The target is a STAS-like domain-containing protein from Alphaproteobacteria, possibly a single domain of it: MNTVVFSIAKDFSPHPGPRYAKQGANSGESLRQHLMKILRDHPTKLLIDLDGTKGIGSSFLDEAFGGLVRSEHMSKNDLLNCFEFRSTLDPSYIVEIIDSINRAEPAATH

The starting binder is a nanobody: QVQLVETGGGLVQPGGSLRLSCTASGFTIEGFMMTWYRQAPGKQRELVAVISGSGQPGNYTDSVRGRFTISRDNTKNMVYLQMNSLKPEDTAVYYCNVLFGDSWGQGTQVTVSS

The site has a hydrophobic side, where target helices present L79, L80, I94, V95, I98 and I101, and a more polar side, along the E84–F85–R86 strand and the loop that follows. At the start, the nanobody's CDR3 residues V98, L99 and F100 sit on the hydrophobic side, while CDR1 and CDR2 run along the strand and loop. Numbering is sequential along each chain, and mutations are always in the nanobody. All structures and effects here are computed, not measured. Each round is compared with the incumbent, the best design so far.

Round 1, F100→N + D102→Y, is predicted to be strongly deleterious. F100 had nestled among target L79, L80, F85, I98 and I101, while D102 only grazed target K76. The variant has no reliable pose, but a small amide is plausibly a poor substitute in so greasy a pocket.

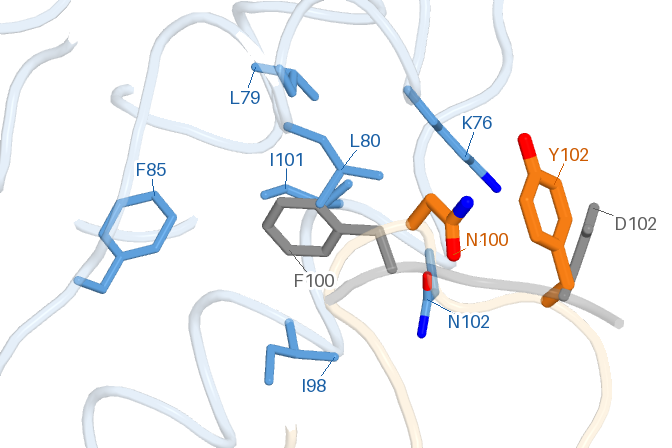
F100→N + D102→Y near target K76, L80, F85 and I98, with old side chains gray, new ones orange and target residues blue. Dashes in these pictures mark polar contacts in a single prediction; a bond that most other predictions lack is treated as absent in the text.

In round 2, N59→R + F100→Y, predicted binding is much weaker, and again no pose can be trusted. N59 had hydrogen-bonded to the backbone of target S87. Arginine may be too long for that, or the tyrosine hydroxyl may be unwelcome among hydrocarbons, and the pair cannot tell us which.

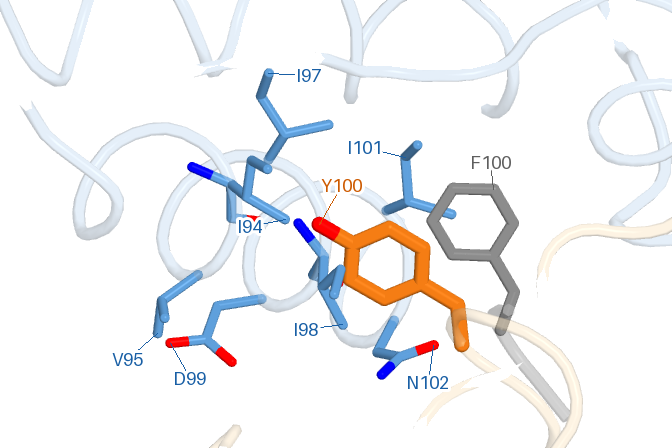
F100→Y, laid onto the earlier pose, near target I94, I98 and I101.

Round 3 makes M33→Q in CDR1, and the predicted effect is strongly positive. Methionine simply lay against target E84 and F85. Glutamine, of similar length, keeps the E84 contact and hydrogen-bonds to the F85 backbone, probably satisfying an exposed strand edge. The backbone of binder F100 also gains a hydrogen bond to target K76. This becomes the incumbent.

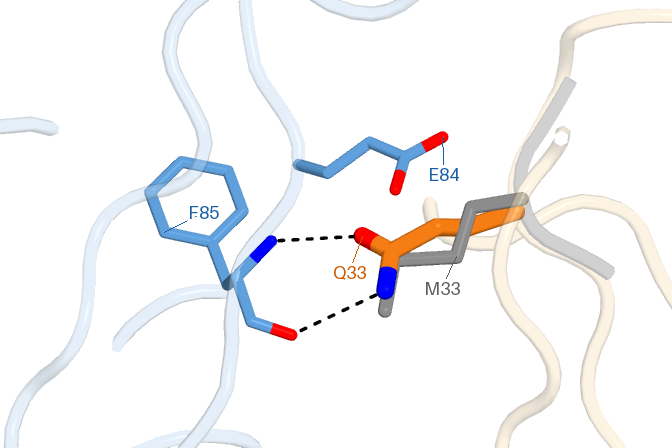
M33→Q beside target E84 and F85.

With N59→D + F100→S in round 4, the nanobody is predicted to bind more weakly. Aspartate still hydrogen-bonds to target S87 and T88 but gives up the contact with target I94. Serine only skims the pocket that phenylalanine filled, which is likely the greater loss.

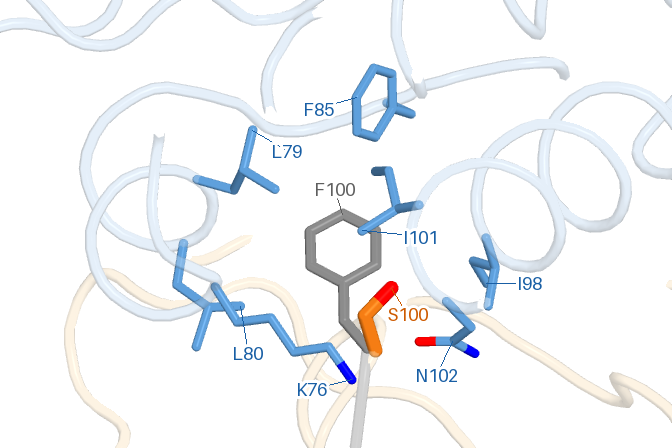
F100→S among target L79, L80, F85, I98 and I101.

Round 5, F32→Y + L99→I, is predicted to be beneficial, and both mutations are kept. Tyrosine preserves the ring's contact with target L80 and adds a hydrogen bond to target N81. Isoleucine stays on target I98 but leaves F85. The new bond could explain the gain, though neither change is tested alone.

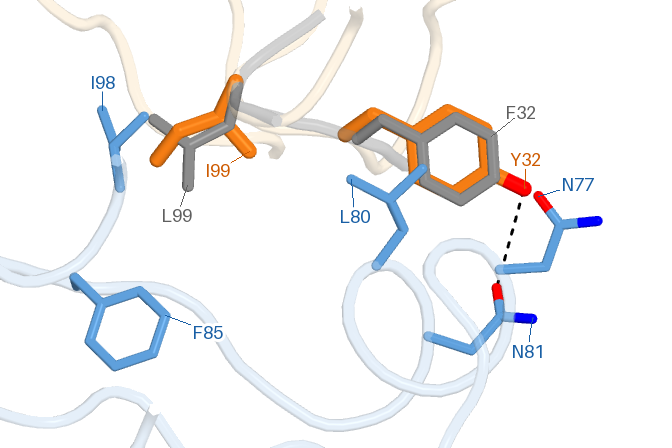
F32→Y + L99→I near target L80, N81, F85 and I98.

Round 6 brings S52→T + G53→S in CDR2, and predicted binding is stronger. Serine retains the backbone hydrogen bond that glycine made to target E84 and adds another through its hydroxyl, a natural partner for a carboxylate. T52 is only lightly engaged, near target L47 and E84. Elsewhere, binder Q56 gains a hydrogen bond to target R86 and Y32 loses its bond to target N81. The pair carries forward.

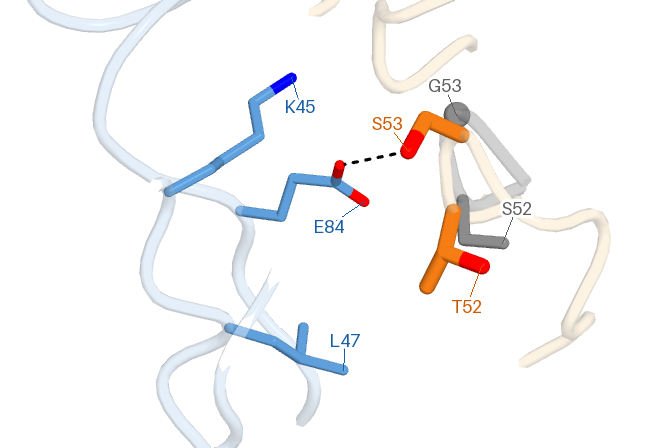
S52→T + G53→S near target K45, L47 and E84.

For round 7, G31→P + G58→K, the predicted effect is strongly negative, with no dependable pose. The G31 backbone had hydrogen-bonded to target K45, and G58 lay lightly against target T88. Proline could distort CDR1, and lysine would put bulk and positive charge near target R86.

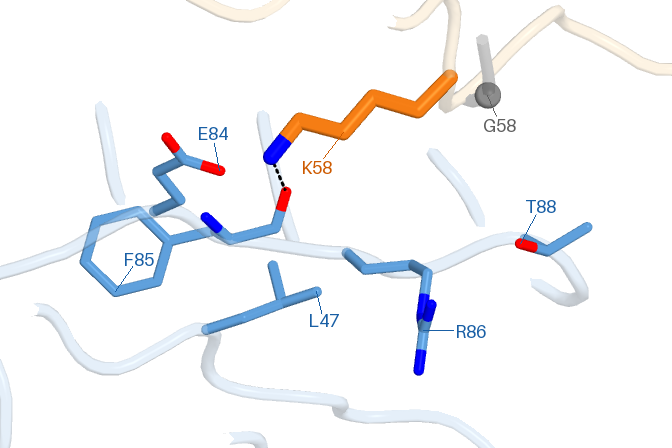
G58→K near target E84, R86 and T88.

Round 8, Q33→L + T52→H, is predicted to bind far more weakly, and its placement is uncertain. Leucine cannot make glutamine's hydrogen bond to the target F85 backbone, which fits round 3. Histidine may also crowd the space beside target L47 and E84.

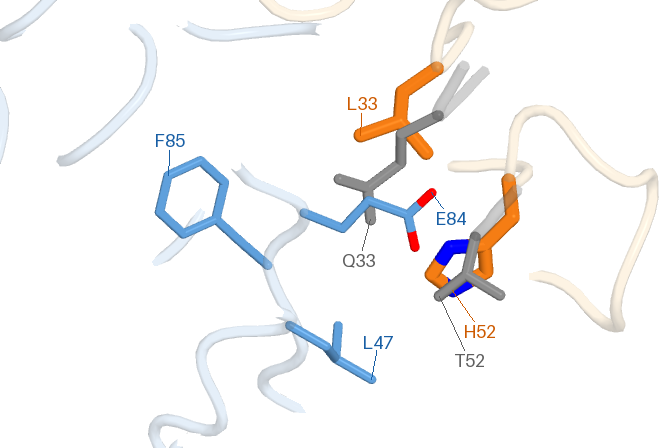
Q33→L + T52→H near target L47, E84 and F85.

Y32→M + T52→R, in round 9, is predicted to be deleterious. Methionine still contacts target L80. Arginine reaches further than threonine, lying along target L47 and forming a salt bridge with E84, but it also approaches target R86, which loses its hydrogen bond from binder Q56. With opposite charges so close on this strand, repulsion may cancel what the salt bridge offers.

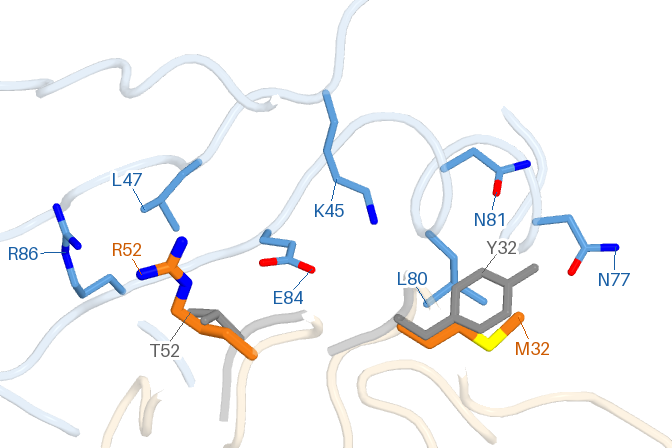
Y32→M + T52→R near target L47, L80, E84 and R86.

Round 10 tries G31→W + S53→N, and predicted binding weakens. The backbone hydrogen bonds to target K45 and E84 both survive, but tryptophan adds no contact, and asparagine merely rests against E84 where serine's hydroxyl bonded to it. Binder N59 also loses contact with target R86. The missing hydroxyl is a reasonable suspect.

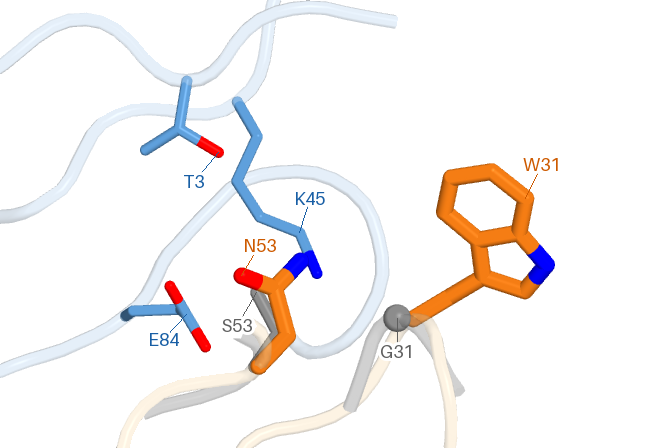
G31→W + S53→N near target K45 and E84.

Round 11, P57→D, is predicted to be neutral. Proline had no steady contact, whereas aspartate forms a salt bridge with target R86, and binder N59 gains a hydrogen bond to the target T88 backbone. However, Q56 and N59 both let go of R86, so this looks like an exchange of partners. The incumbent stands.

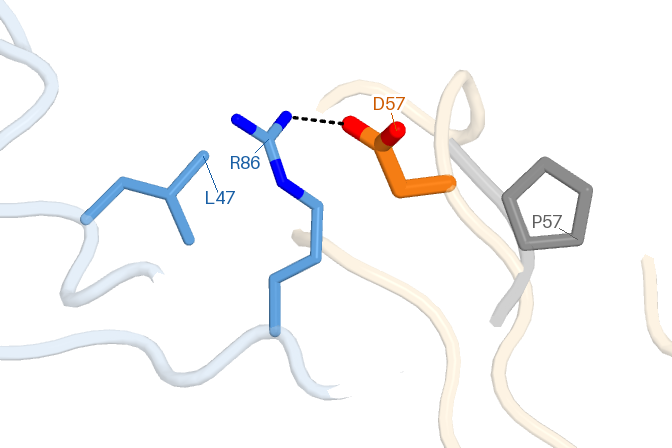
P57→D near target L47 and R86.

In round 12, Q33→H + S53→Y, predicted binding falls sharply and no credible pose emerges. Both original residues hydrogen-bonded to the target strand, at F85 and E84 respectively. Rigid rings probably cannot reproduce that close fit, even though they carry polar groups.

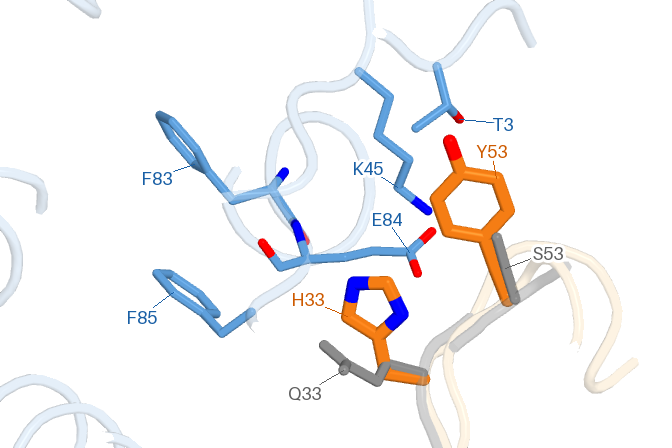
Q33→H + S53→Y, laid onto the earlier pose, near target K45, E84 and F85.

Round 13 makes G58→I alone, with a large negative predicted effect. Where glycine brushed target T88, isoleucine presses against R86, and binder Q56 and N59 lose their contacts with that arginine. The same losses were tolerated in round 11, so contacts alone do not explain this. A bulky, branched side chain may simply fit badly here.

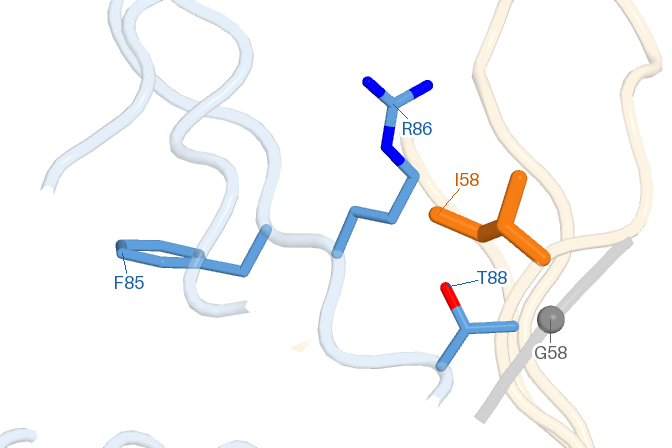
G58→I near target F85, R86 and T88.

I99→P + F100→S, in round 14, is predicted to be highly deleterious and leaves the pose unresolved. It removes isoleucine's contact with target I98 along with the ring that filled the pocket, and proline may reshape CDR3 as well.

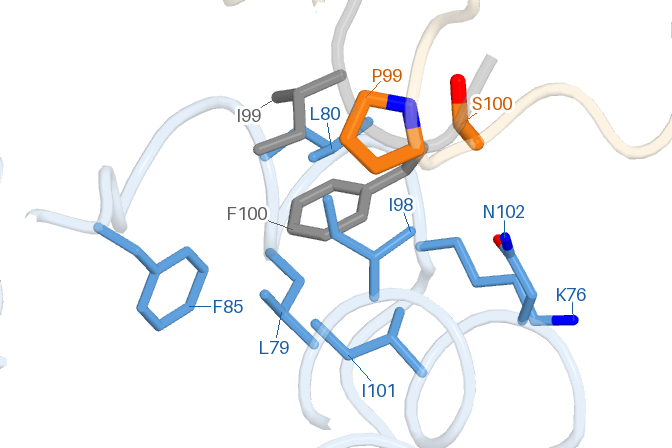
I99→P + F100→S near target L80, F85, I98 and I101.

Round 15, G31→A + F100→M, leaves predicted binding essentially unchanged. Alanine keeps the backbone hydrogen bond to target K45. Methionine reaches target L79, L80, I98 and I101, missing only F85, and its backbone bonds to target K76. The pocket therefore seems to need hydrophobic bulk more than aromaticity. Neither mutation is kept.

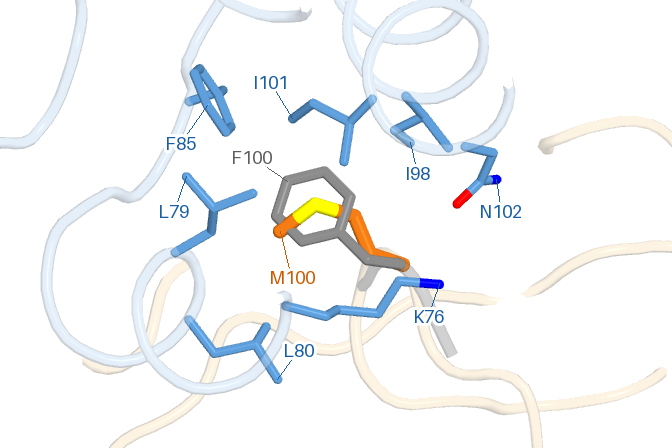
F100→M among target K76, L79, L80, I98 and I101.

With G58→A + N59→H in round 16, the nanobody is predicted to bind more tightly. Alanine touches target R86 and makes a main-chain hydrogen bond with target S87. Histidine keeps asparagine's bond to the S87 backbone and its I94 contact, and trades contacts with R86 and S87 for one with target P91, which binder D62 now also meets. A methyl may be about all that position 58 has room for, although the credit belongs to the pair. This is the new incumbent.

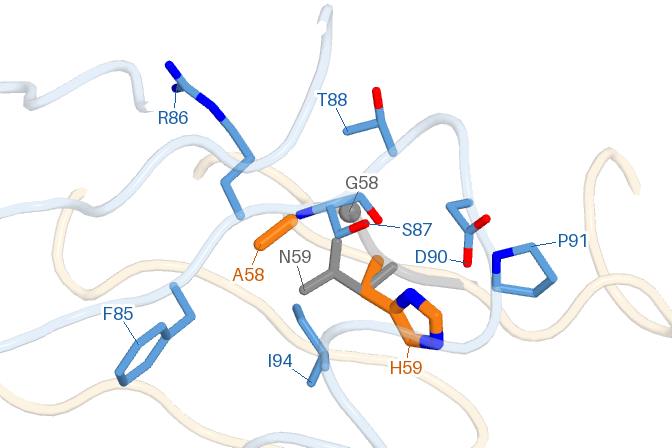
G58→A + N59→H near target R86, S87, P91 and I94.

Round 17, Q56→W + A58→Y, has a strongly negative predicted effect, and the binder cannot be placed with confidence. Q56 had hydrogen-bonded to target R86, and A58 sat snugly against R86 and S87. Two large rings probably overfill this space, in keeping with the other bulky substitutions at 58.

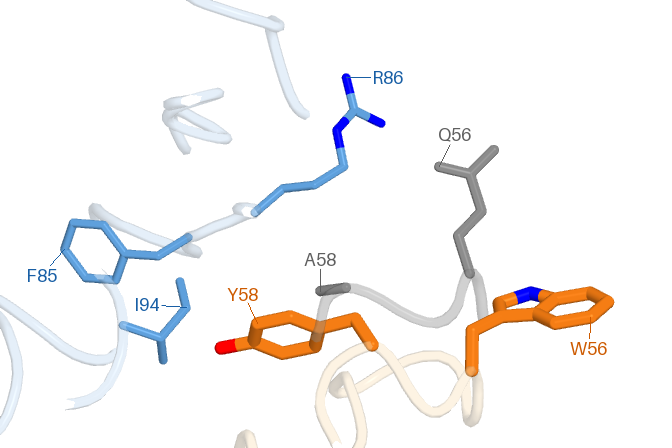
Q56→W + A58→Y near target F85, R86 and I94.

For round 18, F100→S + D102→E, predicted binding is far weaker. The longer glutamate forms a salt bridge with target K76, and binder Y32 gains a hydrogen bond to target N77. But serine retains only L80 of the target's pocket residues, and binder V98 loses its contact with L80. Polar gains at the rim apparently cannot pay for an emptied pocket.

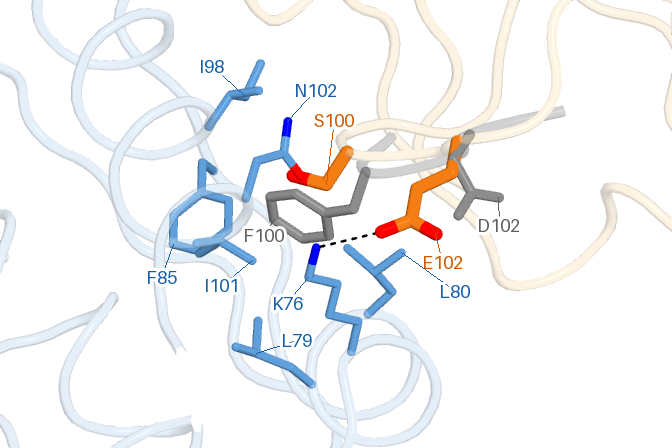
F100→S + D102→E near target K76, L80, F85 and I98.

The best design overall is the round 16 incumbent, carrying F32→Y + M33→Q + S52→T + G53→S + G58→A + N59→H + L99→I. It has a confidently modelled interface and is predicted to bind much more tightly than the starting nanobody.

Its sequence is: QVQLVETGGGLVQPGGSLRLSCTASGFTIEGYQMTWYRQAPGKQRELVAVITSSGQPAHYTDSVRGRFTISRDNTKNMVYLQMNSLKPEDTAVYYCNVIFGDSWGQGTQVTVSS

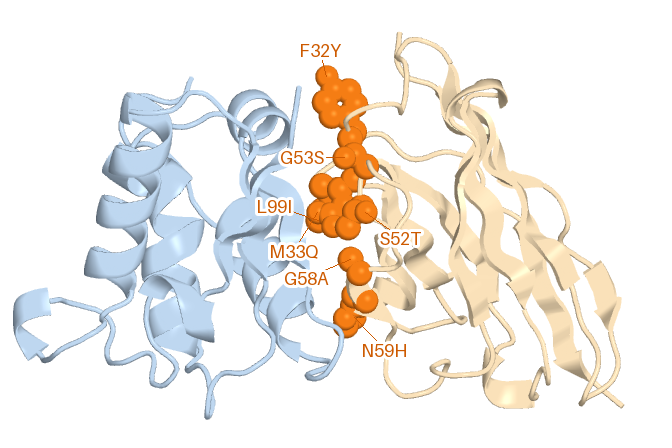
The final complex, with the target pale blue, the binder pale orange and the side chains that differ from the start as orange spheres.

The predictions favor a large hydrophobic residue at binder position 100, phenylalanine or perhaps methionine, in the pocket formed by target L79, L80, F85, I98 and I101, flanked by nonpolar contacts from binder Y32, V98 and I99. Along the target strand and loop they favor well-fitted hydrogen bonds: glutamine at 33 for the F85 backbone, the best-isolated gain, serine at 53 for E84, and alanine at 58 with histidine at 59 for S87. They disfavor polar residues at 100 and bulk at 52, 53 or 58, and proline at 31 or 99 is suspect, though most of these changes were seen only in pairs. No added salt bridge came with a predicted gain, so a filled pocket and a close fit to the strand appear to matter more here than extra charge.